# Substitutions in a minibinder against Salmonella typhi cobalt-precorrin-7 C(5)-methyltransferase

Target sequence: MLTVVGMGPAGRHLMTPAALEAIDHADALAGGKRHLAQFPAFGGERFTLGADIGALLSWIAARRDKGIVVLASGDPLFYGIGTRLVAHFGIEQVRIIPGISAVQYLCAQAGIDMNDMWLTSSHGRCVSFEQLANHRKVAMVTDARCGPREIARELVARGKGHRLMVIGENLAMENERIHWLPVSAVNADYEMNAVVILDER

Starting binder: MRYSDLLPEDATREEKEAYGRAYLIERGIDDEEELDEIFEGANLAAIGAEEYKFQLSLIVYEAFH

The two are predicted to dock like this:
């Protein structure tokens, strides 16, 4: 059984009981180095995810008779490893245990309802600025090369400088910061972040 | 500044590793031992450019969570 669990935004406190139970019953555990370090007492076989997802896929395929848990940041299907695992093995072969995404966490901290929200990301991909500009409420995780300042410039160019950008830096960590700015006023670099873009009301 | 936009589909392992190291360093993963571990044994030549960019983005996301 292959299970992918969402770790939430940070720390074991924001993990679901279902995720922790799946990890407790696993024969083997795979994930990033820092995620695996959260389970030092896990006595089963371990796989540390590096730059080669193909190696992970082969490692899983060789252990089809084992209970395997793969750790994913936030939620497994929000631009995460779960998407690749479902695509490769098929939905009938992969159990997904959801986790709290960075966007969901930001909305909770900022008091923003998630209704009719368009979800996207600039992590490792090009985002459609036209689609961004045409949705009344957008939430996304960002990338160093396409962060709040770059997004703000593109929105201003499309006549949307009046809208608000809510920027969550270092979410659920000790140095968490949440900013509320008009899009036209966004002109700085930010640490690891997620954003919500909505009308100025 | 545009080096990450110039990763050809047929990039060699060496070109992909250089790209990947620069990508991770720019995003705050700059410890040499950690970088060596990330790329050790990886069959980078077999990974397409878009898939590789996804894999790099995943490493960054995990590092700051």
């Amino acid at each position: 059984m292959l299970t992918v669990v969402g770790m939430g935004p940070a720390g074991r406190h924001l993990m679901t009981p279902a995720a922790l139970e799946a990890i407790d019953h696993a024969d083997a555990l795979a994930g990033g180095k820092r995620h695996l370090a959260q389970f030092p007492a896990f006595g089963g076989e371990r796989f540390t995810l590096g730059a080669d997802i193909g190696a992970l896929l082969s490692w899983i395929a060789a252990r089809r008779d084992k209970g395997i848990v793969v750790l994913a940041s936030g939620d497994p299907l929000f631009y995460g490893i779960g998407t690749r695992l479902v695509a490769h093995f098929g939905i009938e072969q992969v159990r997904i245990i959801p986790g709290i995404s960075a966007v969901q966490y930001l909305c909770a901290q900022a008091g923003i309802d998630m209704n009719d929200m368009w979800l996207t990301s600039s992590h490792g991909r090009c985002v459609s600025f036209e689609q961004l500009a045409n949705h009344r409420k957008v939430a996304m995780v960002t990338d160093a090369r396409c962060g709040p300042r770059e997004i703000a410039r593109e929105l201003v160019a499309r006549g949307k400088g009046h809208r608000l950008m809510v920027i969550g830096e270092n979410l659920a960590m000790e140095n968490e910061r949440i900013h509320w700015l008009p899009v036209s006023a966004v002109n700085a670099d930010y640490e690891m972040n997620a954003v919500v873009i909505l009308d100025e009301r | 500044m545009r080096y990450s936009d110039l990763l050809p589909e047929d990039a060699t392992r060496e070109e992909k590793e250089a790209y990947g190291r620069a990508y991770l360093i720019e995003r705050g993963i700059d410890d040499e031992e950690e970088l060596d571990e990330i790329f050790e044994g990886a069959n980078l030549a077999a990974i397409g450019a878009e898939e590789y960019k996804f894999q790099l983005s995943l490493i960054v996301y995990e590092a700051f969570h």

All structures and effects here came from comparing computer predictions of the complex, and none was measured.

## E37Q, K53S and S57L

Predicted binding was greatly reduced by E37Q, K53S and S57L. In the starting template, Glu37 formed a salt bridge with target Lys33, Lys53 grazed target Gly124, and Ser57 rested against target His123. Neutralizing Glu37 or crowding position 57 may have hurt, but the mutant could not be placed reliably, so the cause stayed uncertain.

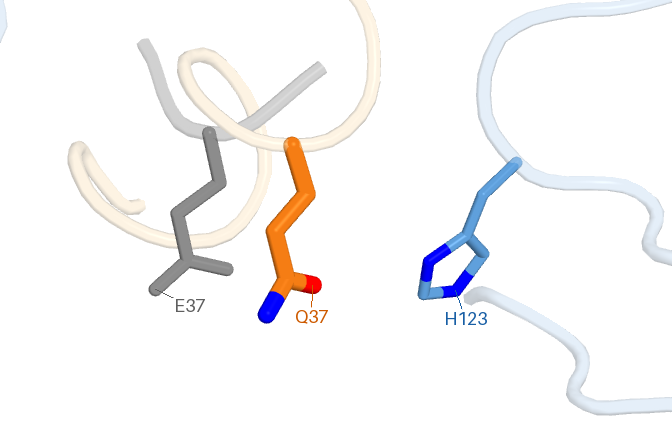
E37Q with the old binder laid onto the new pose, showing the old side chain in gray, the new in orange and target His123 in blue. These views use one predicted model apiece and draw its polar contacts as dashes; the discussion ignores those that don't recur across predictions.

## S4W and I38L

S4W with I38L was predicted to be harmless but no real help, and was not kept. Binder Trp4 lay against target Gly124, Arg125 and Cys126, where serine had only brushed Arg145. Leu38 lost isoleucine's packing against target Ala51 but preserved their backbone hydrogen bond, which needs no particular side chain.

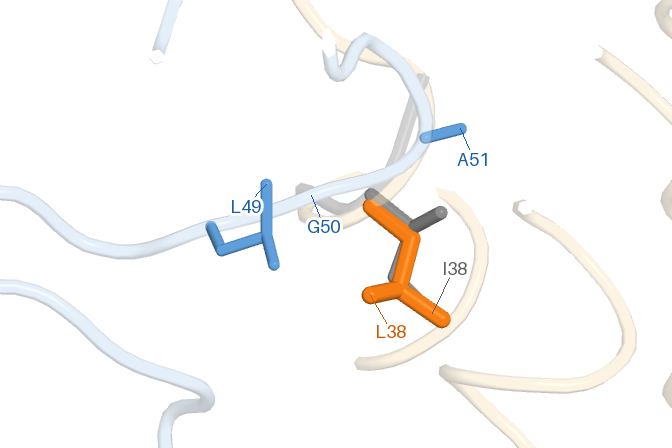
I38L beside target Leu49, Gly50 and Ala51.

## Y52F and Q55F

The modelled interface deteriorated with Y52F and Q55F, and both were dropped. Binder position 52 hardly reached the target either way. Gln55 had hydrogen-bonded to the backbone of target Ile53, whereas Phe55 spread along the target loop from Leu49 to Ile53 without such a bond. Covering backbone polar groups without offering a partner may explain the loss.

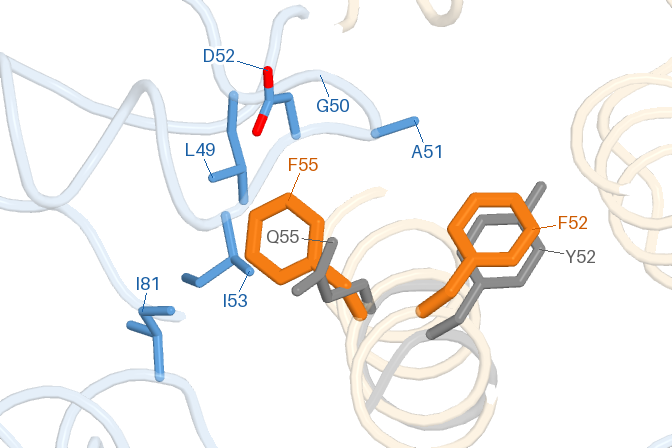
Q55F and Y52F with target Leu49 through Ile53 and Ile81.

## E37W, E62N and H65V

Together, E37W, E62N and H65V were predicted to be harmful, so the template stood. Tryptophan removed the charge paired with target Lys33, asparagine shortened a side chain that had leaned on target His35, and valine replaced a loosely contacting terminal histidine. With no dependable pose for the mutant, none could be singled out.

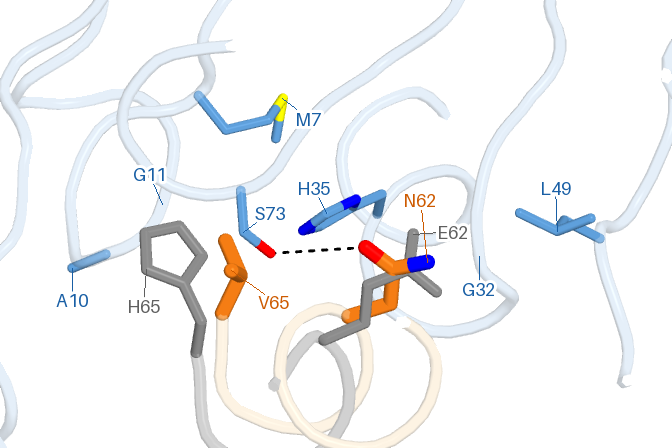
H65V and E62N near target Ala10, His35, Leu49 and Ser73.

## F54L and Q55Y

F54L and Q55Y left predicted binding essentially unchanged and were not adopted. Binder Leu54 gave up the ring's contacts with target Ile53 and Arg84. Tyr55 covered target Ala51 to Ile53 and, unlike phenylalanine, hydrogen-bonded to the loop backbone, at Gly50. A gain at one position may have offset a loss at the other.

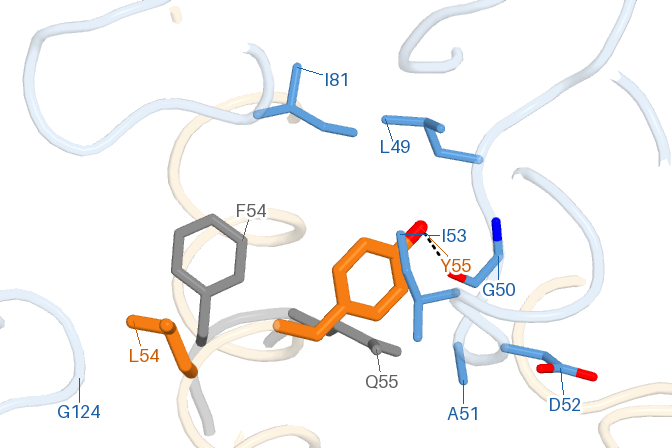
Q55Y and F54L with target Leu49 through Ile53, Ile81 and Gly124.

## E34F and I59W

The modelled interface deteriorated sharply with E34F and I59W, which were discarded. In the template, Glu34 paired with target Arg34, and Ile59 sat against target Gly50 and Ala51. A lost salt bridge and an oversized indole against the loop were both plausible causes, though the mutant's position was too uncertain to tell.

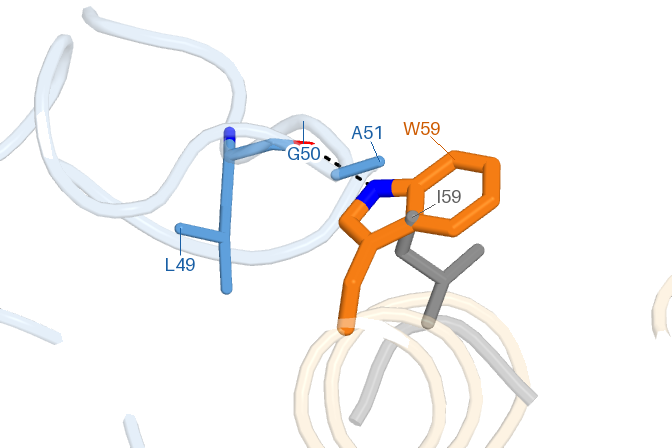
I59W beside target Leu49, Gly50 and Ala51.

## L58I and Y61F

Predicted binding was improved by L58I and Y61F, and this mutant became the template. Binder Leu58 had touched target Ile81, while Ile58 also reached Ile53 and Gly80. Phe61 retained tyrosine's contact with target Ser73, bonded to it through its own backbone, and added packing against target Tyr79, Gly80 and His123. Shedding the hydroxyl may have let the ring settle more closely, although the substitutions were not separated.

Neighbouring binder Glu62 also exchanged its packing against target His35 for a backbone hydrogen bond, met target Leu49, and bonded to the backbone of target Ile81.

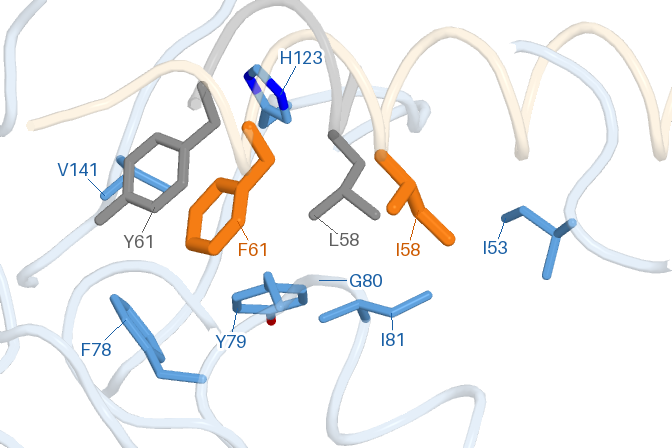
Y61F and L58I among target Ile53, Tyr79, Gly80, Ile81 and His123.

## I58M, E62Y and H65Y

The combination of I58M, E62Y and H65Y was predicted to be very harmful and was set aside. Binder Met58 lost contact with target Gly80. Tyr62 packed broadly but lacked glutamate's side-chain hydrogen bonds to target Ser73 and Ile81. Tyr65 gained contacts around target Val141, Met192 and Asn193, yet binder Phe61 left target Tyr79 and binder Glu34 lost its salt bridge. The added bulk may have unseated the helix.

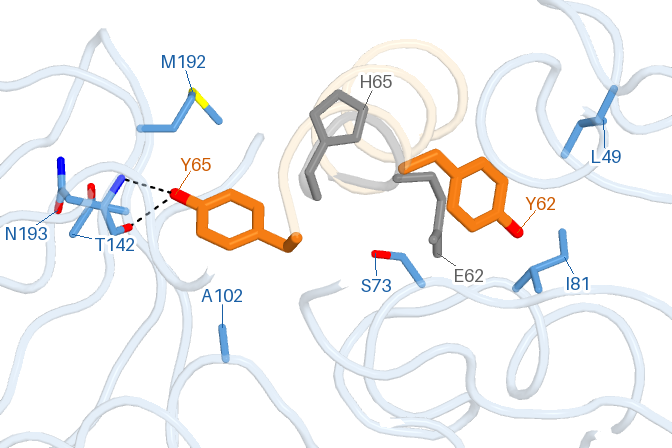
H65Y and E62Y near target Ser73, Ile81, Met192 and Asn193, with the old binder laid onto the new pose.

## G28Y and H65Y

With G28Y and H65Y, the modelled interface held roughly level, and the template stayed. Binder Tyr28 reached target Met192, where glycine had made no stable contact. Tyr65 traded histidine's contact with target Ala10 for Val141 and Met192, bonding to the target backbone at Thr142 and Asn193. Its tolerance here suggested that H65Y alone did not explain the previous mutant's decline.

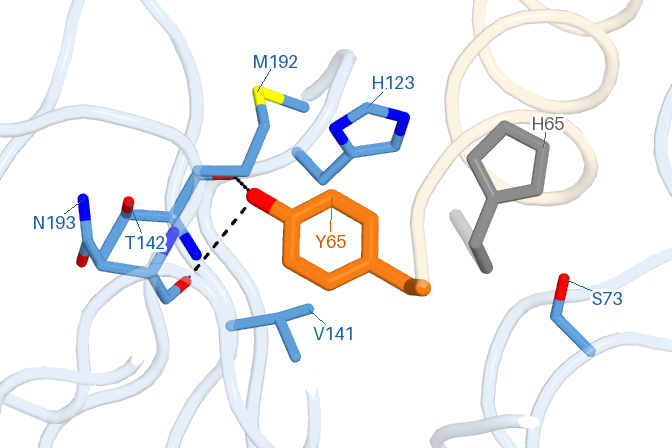
H65Y near target Val141, Thr142, Met192 and Asn193, with the old binder overlaid on the new pose.

## E26D, Y52L and Q55N

E26D, Y52L and Q55N were predicted to be helpful, and all entered the template. Binder Asp26 kept the salt bridge to target Arg145 without glutamate's packing, and position 52 made no lasting contact before or after. Asn55 still touched target Ile53, but its hydrogen bond moved from that residue's backbone to Ala51's. The shorter amide may have suited the loop better, though its share was not isolated. Elsewhere, binder Ala63 met target Arg34, and binder Glu51 lost its pairing with target Arg84.

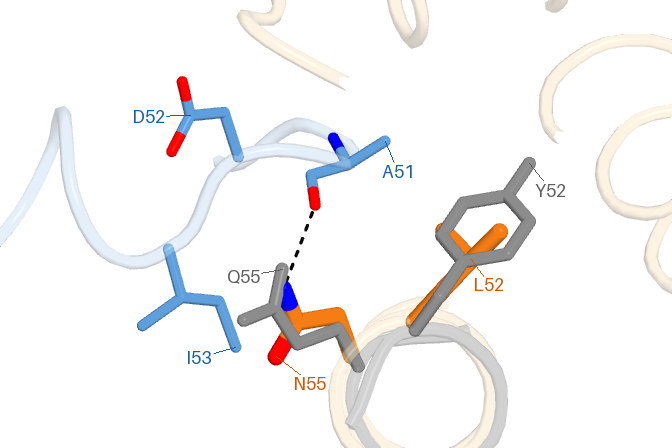
Q55N and Y52L beside target Ala51, Asp52 and Ile53.

## D26E and I58L

Predicted binding was about the same after the reversions D26E and I58L, so neither was retained. Binder Glu26 regained packing against target Arg145, while Leu58 lost target Ile53 but held Gly80 and Ile81. Unless these effects cancelled, the earlier gains probably owed more to Y61F and to Q55N or Y52L.

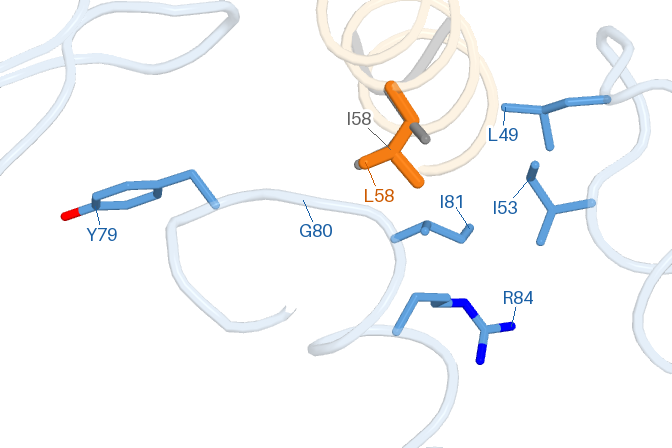
I58L among target Ile53, Gly80, Ile81 and Arg84.

## D26E, I58L and F61H

D26E and I58L combined with F61H were predicted to be neutral, leaving the template as it was. The reversions behaved as before. Binder His61 stayed against target Tyr79 and His123 but lost Ser73 and Gly80, and binder Glu62 also lost hydrogen bonds to Ser73. A smaller, more polar ring apparently sufficed here.

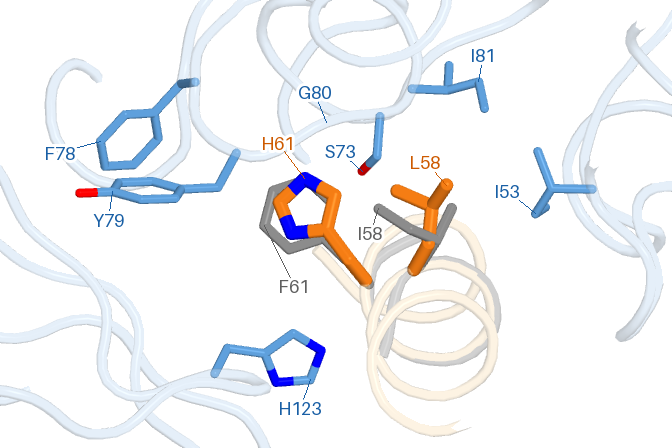
F61H and I58L with target Ser73, Tyr79, Gly80, Ile81 and His123.

## R13A, S57A and I59V

The modelled interface improved slightly with R13A, S57A and I59V, which were carried forward. Binder position 13 had no consistent target contact, Ala57 preserved serine's backbone hydrogen bond to target His123, and Val59 kept target Gly50 while releasing Ala51. The contacts did not explain the gain, though alanine's preference for helices may have contributed.

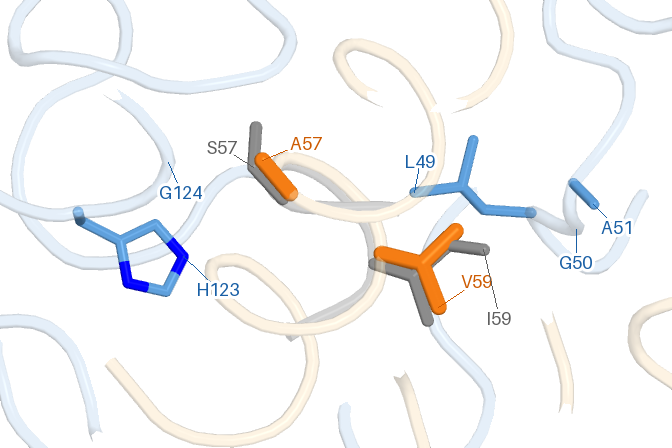
I59V and S57A near target Gly50, Ala51, His123 and Gly124.

## A57S and E62A

A57S and E62A made little difference to predicted binding and were not taken up. Binder Ser57 added packing against target His123. Ala62 surrendered glutamate's hydrogen bonds to target His35, Ser73 and Ile81 and merely skimmed the surface. That network was apparently dispensable, perhaps because stripping water from a carboxylate costs about as much as its bonds repay.

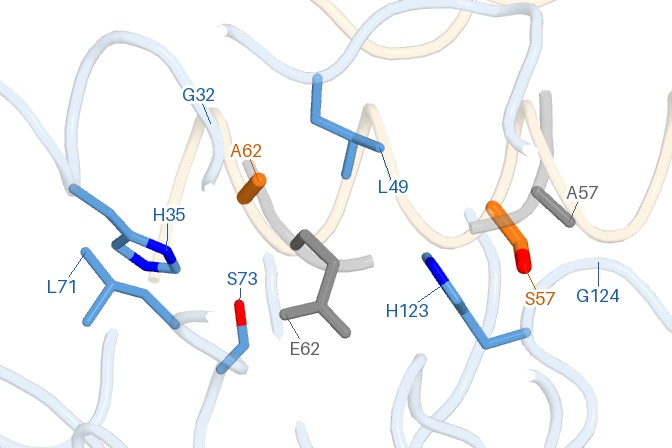
E62A and A57S with target His35, Leu49, Ser73 and His123.

## The resulting design and what the target favors

The best design carried R13A, E26D, Y52L, Q55N, S57A, L58I, I59V and Y61F. Its interface was modelled with confidence, and predicted binding was greatly improved over the start.

Final binder: MRYSDLLPEDATAEEKEAYGRAYLIDRGIDDEEELDEIFEGANLAAIGAEELKFNLAIVVFEAFH

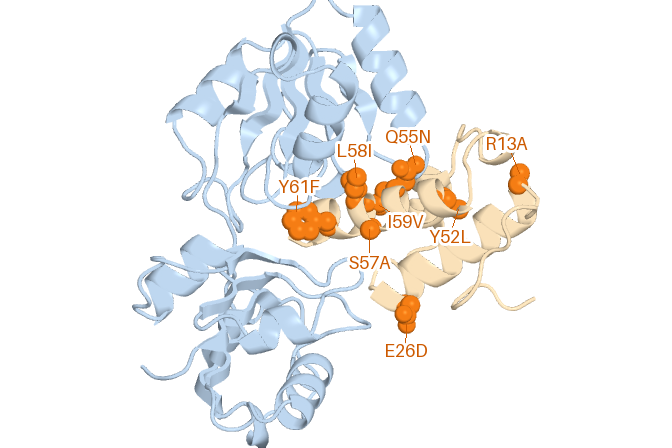
The final complex, with the target pale blue, the binder pale orange and side chains that differ from the start as orange spheres.

The predictions favored an interface built on the binder's third helix. Position 61 suited phenylalanine or histidine against target Tyr79 and His123, and position 58 suited isoleucine or leucine against target Ile81. Position 55 did best with a side chain able to hydrogen-bond to the target backbone between Gly50 and Ile53, such as asparagine. Compact residues fitted at 57 and 59, and either glutamate or alanine served at 62. Around this core, binder Asp26, Glu34 and Glu37 paired with target Arg145, Arg34 and Lys33, respectively.

The predictions disfavored mutants that removed the acids at binder positions 34 or 37, put bulky residues at 57, 59 or 62, or placed phenylalanine at 55, although each of these came with other substitutions. Extra aromatic contacts at positions 4, 28 and 65 brought no clear predicted benefit.